# Side-chain swaps in a minibinder against a TnpC homeodomain protein

The target is the transposase TnpC homeodomain domain-containing protein from a Verrucomicrobiota bacterium.

Target sequence: MPNKIEQLAAQREALLAQLQSIERLRRGSLSRQTYAKKAAGQERHQGPCFVLQGFHQGKKFSQRVPADQSQQVQQQVNNFKRFEDLADQCVTVTDQITQLAEGQTGSKKNSSRRRSKPGALREPRSS

Starting binder sequence: MSRMSEVTKRLKKIRKEFKEKIDDALDELDEQAKKEGGVDAADEAIAKLIKQLAKAFKEVLKRS

Predicted complex (target, then binder):
Amino acid sequence: MPNKIEQLAAQREALLAQLQSIERLRRGSLSRQTYAKKAAGQERHQGPCFVLQGFHQGKKFSQRVPADQSQQVQQQVNNFKRFEDLADQCVTVTDQITQLAEGQTGSKKNSSRRRSKPGALREPRSS
Amino acid sequence: MSRMSEVTKRLKKIRKEFKEKIDDALDELDEQAKKEGGVDAADEAIAKLIKQLAKAFKEVLKRS
């Protein structure tokens, strides 16, 4: 049975594989809009229009997306969140492994001693 | 600093550096979309950066 550190390492390998599978991404959010044009008392509703909007470096961006591309762009927007989550989880899992490994050794700050696996080693030193 | 703590710090640095590179590539993608209506070259660059990030993570982890 794999211990917790081995389980987390396997999870991290799966996260890395999923990260490598992402091929396209976009910042922002895609919205489907109908809009009214007002010019000299003319208001018309046109649509649907798809608009990709968001913020980057404190600047708002906005651009229209052709309707025949809207499903692909929505997937790419979803992929941006997925990319961020996967990269963050790789770091988080690595930090969890570090914390568990350091806790397993710990009688003193002299953590240069060999690490022990649960159930794999007797206490080789009593200090 | 312990070797395990160093690995985590290096992954955080790599994550940050690649997020910045991906942001730059996304800026280029936005410019291409305005001018050409297509984004194929920028999409390829972004996919390449994501694969490079994953490989950079693996390289750091392999050396730990």
């Amino acid at each position: 049975m794999p211990n917790k550190i081995e389980q987390l390492a396997a999870q991290r390998e799966a996260l890395l594989a999923q990260l490598q599978s992402i091929e396209r991404l976009r910042r922002g959010s895609l919205s489907r809009q109908t809009y009214a044009k007002k010019a000299a008392g003319q208001e018309r509703h046109q649509g649907p229009c798809f608009v990709l909007q968001g913020f980057h470096q404190g600047k708002k961006f906005s651009q229209r997306v052709p309707a025949d591309q809207s499903q692909q762009v929505q997937q790419q927007v979803n992929n941006f969140k997925r990319f961020e989550d996967l990269a963050d989880q790789c770091v988080t899992v690595t930090d969890q492994i570090t914390q568990l490994a350091e806790g397993q050794t710990g009688s003193k700050k002299n953590s240069s001693r060999r690490r022990s696996k649960p159930g794999a080693l007797r206490e080789p030193r009593s200090s | 600093m312990s070797r395990m703590s160093e690995v985590t710090k290096r992954l955080k640095k790599i994550r940050k550096e690649f997020k910045e590179k991906i942001d730059d590539a996304l800026d280029e993608l936005d410019e291409q979309a305005k001018k050409e209506g297509g984004v194929d070259a920028a999409d390829e660059a972004i996919a390449k950066l994501i694969k490079q990030l994953a490989k950079a993570f693996k390289e750091v982890l392999k050396r730990s």

All structures and binding outcomes here were computed, not measured.

## 1. R15Y, K19N and D30W

With R15Y, K19N and D30W, predicted binding was far weaker than for the starting binder, which stayed the parent sequence. In the binder's first helix, Arg15 had formed a salt bridge with target Asp88, Lys19 had rested against target Phe83, and Asp30 had paired with target Arg27. The variant could not be placed reliably. Losing those charge pairs may have hurt, but no single swap can be blamed.

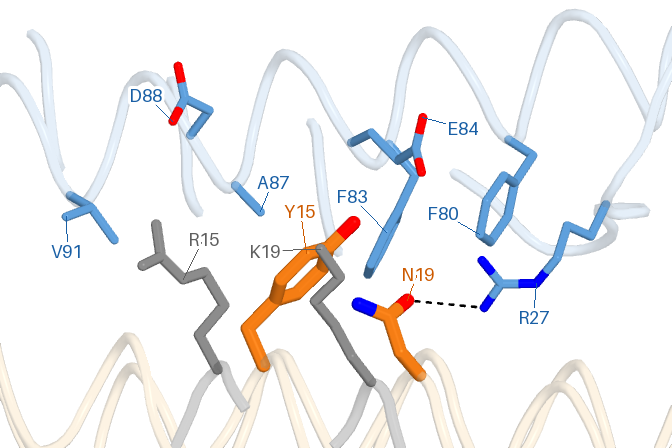
R15Y and K19N near target Phe83, Ala87, Asp88 and Val91, with old side chains gray, new ones orange and target residues blue. Throughout, dashed lines are the polar contacts of just the one model drawn; the discussion ignores those that don't recur across predictions.

## 2. S5R and R15K

The S5R and R15K variant came out behind in the prediction and was dropped. Binder Arg5 gained a salt bridge to target Glu102, which serine had only grazed. Lys15 kept the bridge to target Asp88 but lost arginine's contact with Val91, and binder Lys19 left target Phe83 for Glu84. The new charge pairs may not have made up for the lost nonpolar packing.

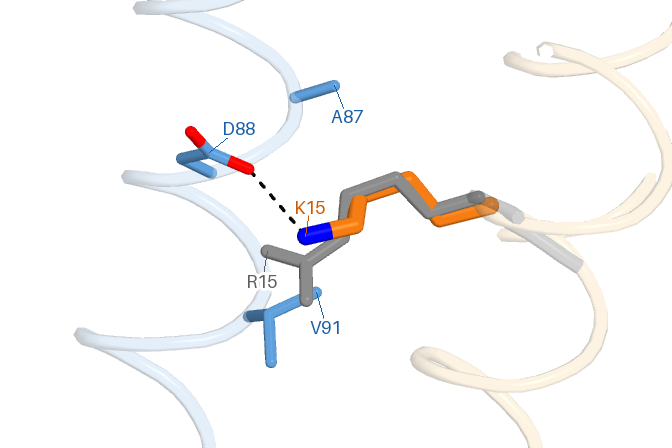
R15K beside target Ala87, Asp88 and Val91.

## 3. T8V, K19M and D23N

Together, T8V, K19M and D23N were predicted to improve binding, and this variant became the parent sequence. Binder Val8 touched target Thr94 as well as Asp95. Met19 retained lysine's contact with target Phe83, plausibly suiting the aromatic ring better without a charge. Asn23 gave up aspartate's salt bridge and hydrogen bond to target Arg27 and settled against His56. The individual contributions were not separated.

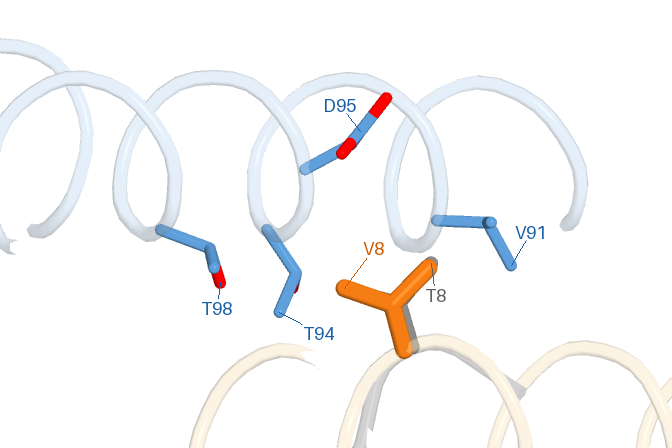
T8V among target Val91, Thr94, Asp95 and Thr98.

## 4. D30E

D30E alone came out ahead in the prediction and was carried forward. Binder Glu30 kept the salt bridge to target Arg27 and also lay against His56, on a target strand, forming a hydrogen bond with it. The extra methylene probably gave the same charge a more useful reach. The binder also shifted, with Met4 moving from target Thr98 to Gln99, so the benefit may not have been purely local.

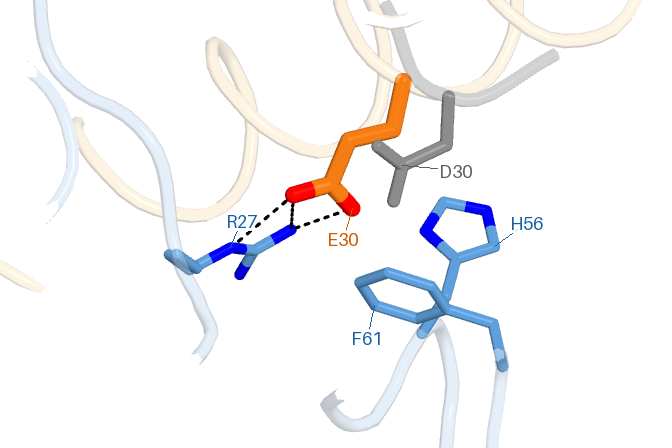
D30E with target Arg27, His56 and Phe61.

## 5. R3Y and L29F

Predicted binding was weaker with R3Y and L29F, so neither was kept. Binder Arg3 had rested on target Glu102, which tyrosine hardly reached. Leu29 had brushed target Leu25 and Arg26, whereas phenylalanine found no lasting partner. Binder Val39 also lost a backbone hydrogen bond to target Arg26. Neither aromatic ring seemed to add useful packing.

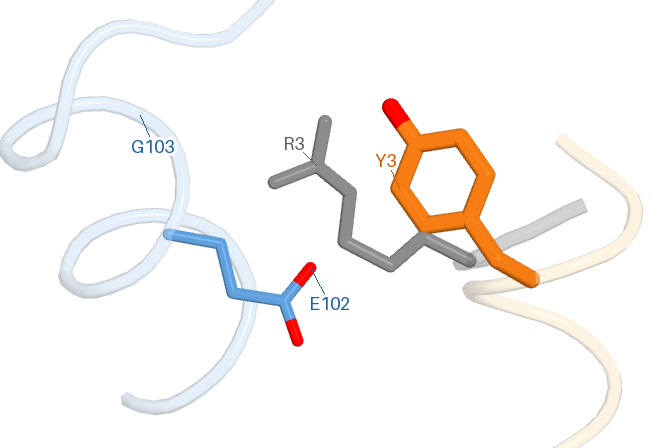
R3Y near target Glu102 and Gly103.

## 6. R3N

R3N left predicted binding essentially unchanged, and the parent sequence stood. Like tyrosine, asparagine at binder position 3 made only glancing contact with target Glu102. Arginine's contact therefore looked dispensable, hinting that the previous setback came from L29F or from tyrosine itself.

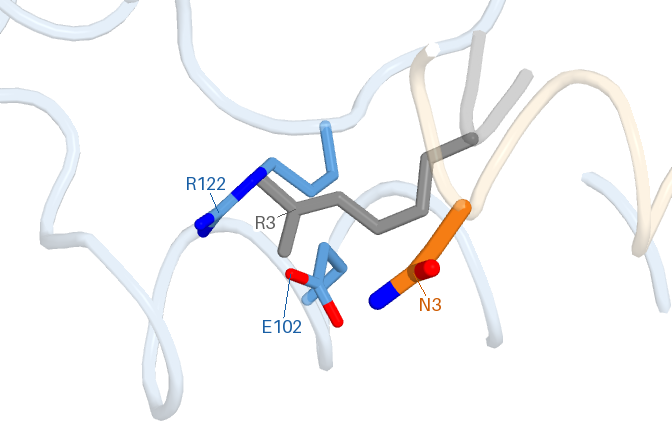
R3N near target Glu102 and Arg122, with the old binder overlaid on the new pose.

## 7. M4F, E30H and A47K

Combining M4F, E30H and A47K was predicted to impair binding severely, and the variant was discarded. Binder Phe4 touched target Gln99 as methionine had, and Lys47, in the second helix, traded alanine's contact with target Arg24 for a salt bridge to Glu23. His30 lay against target His56 and Phe61 but lacked glutamate's bridge to Arg27 and hydrogen bond to His56. Binder Asn23 lost a hydrogen bond to that arginine too, making the looser hold on it a plausible cause.

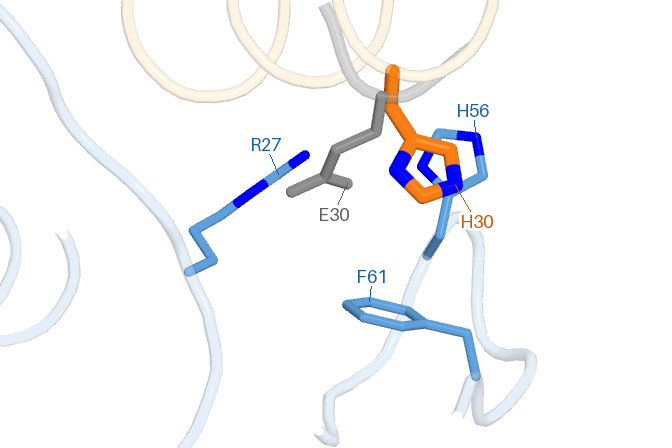
E30H alongside target Arg27, His56 and Phe61.

## 8. L11M, A54V and K55Q

The variant with L11M, A54V and K55Q finished about level with the parent sequence in the prediction and was not adopted. Binder Met11 added target Val91 to leucine's partners, Thr94 and Asp95. Val54 reached target Phe83 as well as Leu19 and Gln20, while position 55 still only skimmed Gln20. The extra packing brought no net gain, perhaps offset by binder Val39 losing its backbone hydrogen bond to target Arg26.

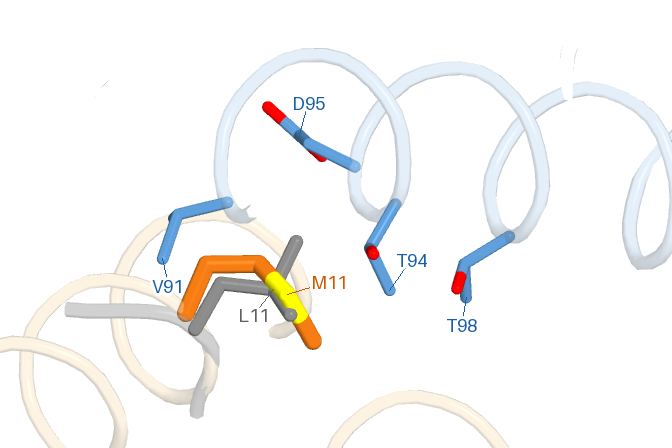
L11M facing target Val91, Thr94, Asp95 and Thr98.

## 9. K55Q

On its own, K55Q made no appreciable difference to predicted binding and was left out. This time binder Gln55 formed a hydrogen bond with target Gln20, which lysine had scarcely touched, while binder Ala54 lost contact with target Leu19. A hydrogen bond at an interface edge competes with water and may be worth little.

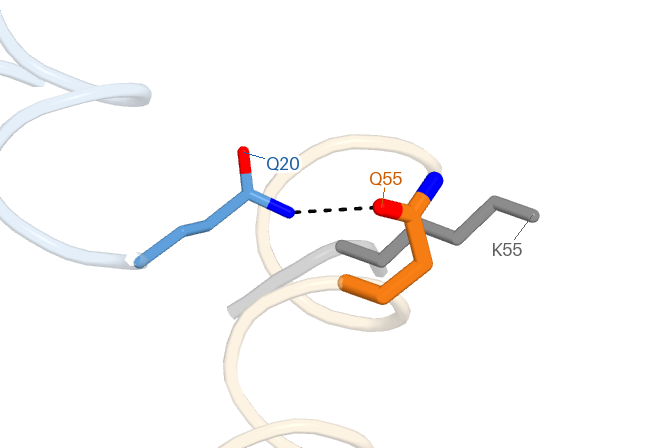
K55Q next to target Gln20.

## 10. L11A, F18L and L26N

L11A, F18L and L26N came out far behind in the prediction and were rejected. Along the binder's first helix, Leu11 had covered target Thr94 and Asp95, Phe18 had met Leu19, Phe83 and Ala87, and Leu26 had sat against Leu25, Arg27 and Phe80. No dependable binding arrangement emerged. Each swap shrank a hydrophobic side chain or made it polar, probably eroding the packing along this helix.

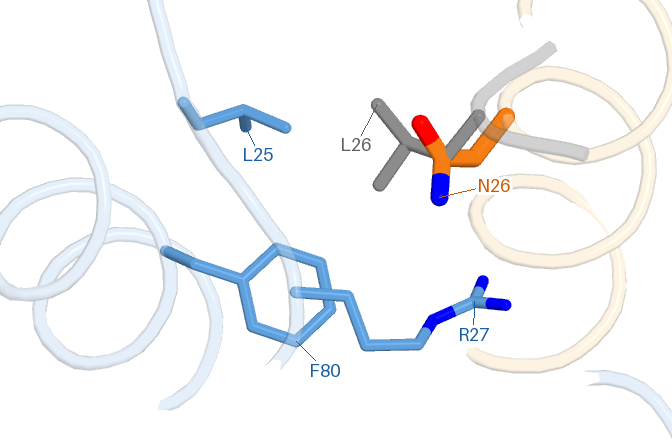
L26N by target Leu25, Arg27 and Phe80.

## 11. L11F, R15K and I22Q

Predicted binding was also much weaker with L11F, R15K and I22Q, and the parent sequence remained. The variant's position on the target was too uncertain to read contacts from. Binder Ile22 had packed against target Phe83, a poor setting for glutamine's amide, and a rigid ring at position 11 may have fitted badly against target Thr94 and Asp95. Arg15, a partner of target Asp88 and Val91, had now been replaced in several unfavorable variants, though never alone.

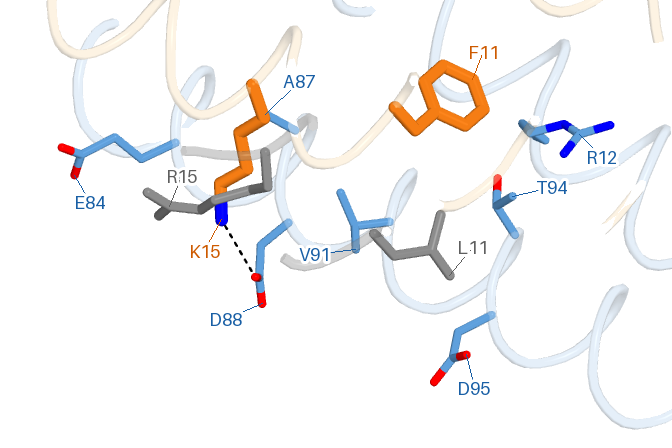
R15K and L11F near target Asp88, Val91, Thr94 and Asp95.

## 12. D40E and S64A

The prediction hardly moved with D40E and S64A, which were not retained. Binder Asp40, in the second helix, and Ser64, at the C-terminus, had only fleeting target contacts, and their replacements held none consistently. Both positions appeared peripheral.

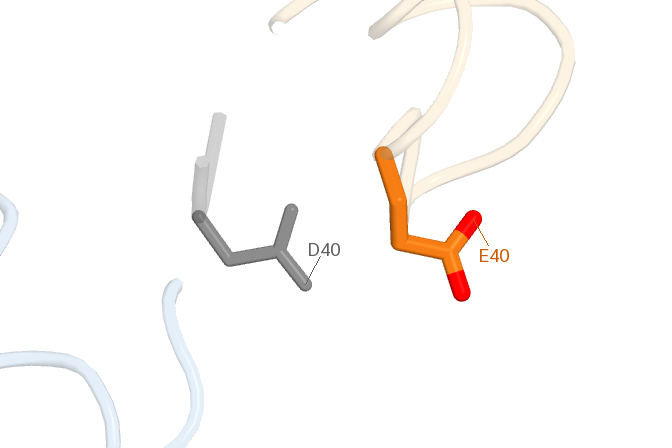
D40E, with the old binder overlaid on the new pose and no target residue near enough to draw.

## 13. V7S, L26Q and K55S

V7S, L26Q and K55S were predicted to impair binding greatly and went no further. Binder Ser7 lost valine's contact with target Thr98, while Ser55 stayed marginal. Gln26 made hydrogen bonds to the backbone of target Leu25 and Arg27 but gave up leucine's contact with Phe80, and the binder shifted. As with L26N, a polar group may have been a poor substitute beside this hydrophobic patch, although neither swap was tested alone.

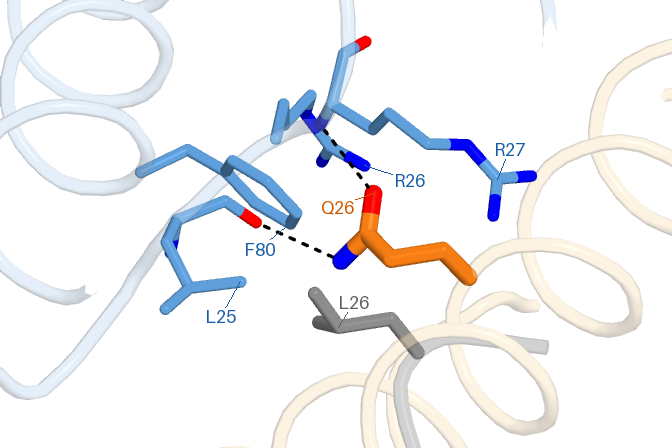
L26Q against target Leu25, Arg26, Arg27 and Phe80.

## 14. R3M, G38P and F57H

With R3M, G38P and F57H, the variant fell far behind in the prediction and was set aside. It had no trustworthy modelled placement. Binder Phe57 had nestled among target Leu19, Ala87, Cys90 and Val91, a largely nonpolar surface likely to disfavor histidine. Proline could also have distorted the loop between the binder's helices, where Gly38 had just grazed target Gln63. R3M seemed a less likely cause, since R3N had been tolerated.

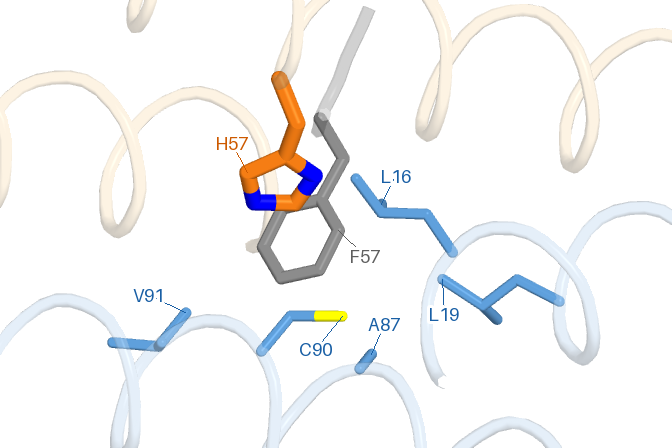
F57H amid target Leu16, Leu19, Ala87, Cys90 and Val91.

## 15. L11M and L53F

Predicted binding was stronger with L11M and L53F, and both entered the parent sequence. Binder Leu53 had no longer been making consistent target contact, but phenylalanine reached target Leu19, Phe83 and Ala87. Met11 touched target Cys90, Val91 and Thr94 as the binder shifted, and binder Ser2 regained a hydrogen bond to target Glu102. Because L11M had appeared in a neutral variant, the larger ring filling hydrophobic space is a tempting explanation, but the swaps may have cooperated.

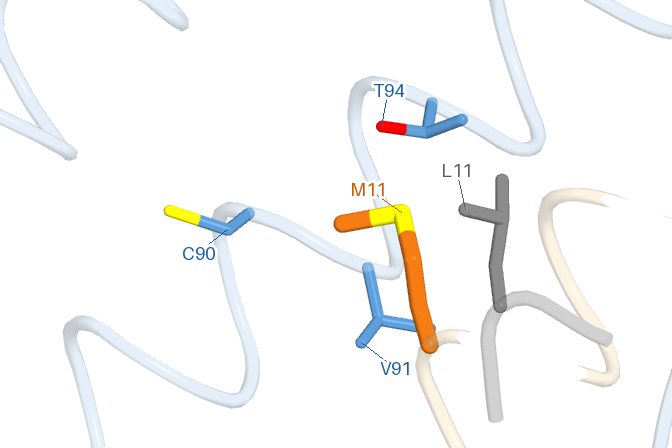
L11M with target Cys90, Val91 and Thr94, the old binder overlaid on the new pose.

## 16. L29H, E30L and D43N

L29H, E30L and D43N came out behind in the prediction, leaving the parent sequence in place. Binder His29 lost leucine's contact with target Arg26. Leu30 touched target His56 and Phe61 but could not pair with Arg27, and Asn43 stayed against target Arg24 without aspartate's salt bridges to Arg24 and Arg26. Removing negative charge opposite this arginine-rich loop probably outweighed the new hydrogen bonds from binder Asp27 and Glu31 to target His56.

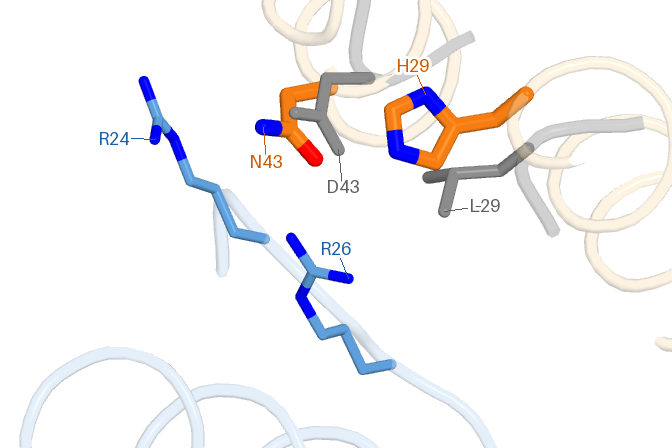
D43N and L29H near target Arg24 and Arg26.

## What the predictions favor

The best design was variant 15, carrying T8V, L11M, K19M, D23N, D30E and L53F. Its predicted binding was far stronger than the starting binder's, with a confidently modelled interface.

Final binder sequence: MSRMSEVVKRMKKIRKEFMEKINDALDELEEQAKKEGGVDAADEAIAKLIKQFAKAFKEVLKRS

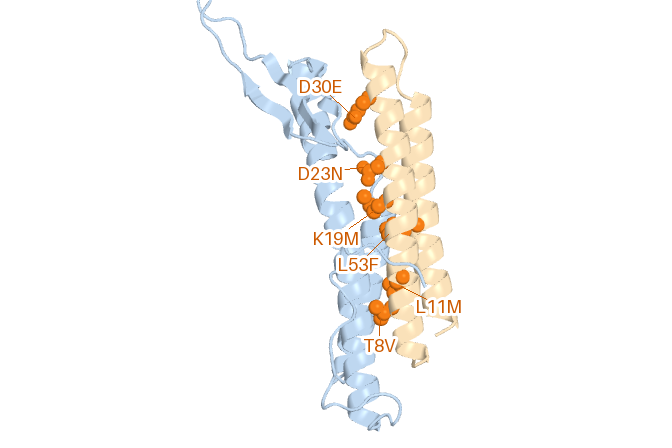
The final complex, with the target pale blue, the binder pale orange and side chains changed from the start as orange spheres.

The predictions favored substantial hydrophobic side chains over the target's Leu16, Leu19, Leu25, Phe80, Phe83, Ala87, Cys90 and Val91. The binder supplied Met11, Met19, Ile22 and Leu26 from its first helix, and Ile46, Ile50, Phe53 and Phe57 from its second.

Around that core, they favored complementary charges: binder Arg15 opposite target Asp88, and binder Asp27, Glu30 and Asp43 facing the target loop bearing Arg24, Arg26 and Arg27. At binder position 30, glutamate did better than aspartate, the only gain traced to a single swap.

Mostly on evidence from combined swaps, the changes to avoid were polar residues at binder positions 22, 26 and 57, replacement of Arg15, and removal of the acid at position 30. Conservative or polar swaps at binder positions 3, 40, 55 and 64 could be tolerated but offered no predicted gain.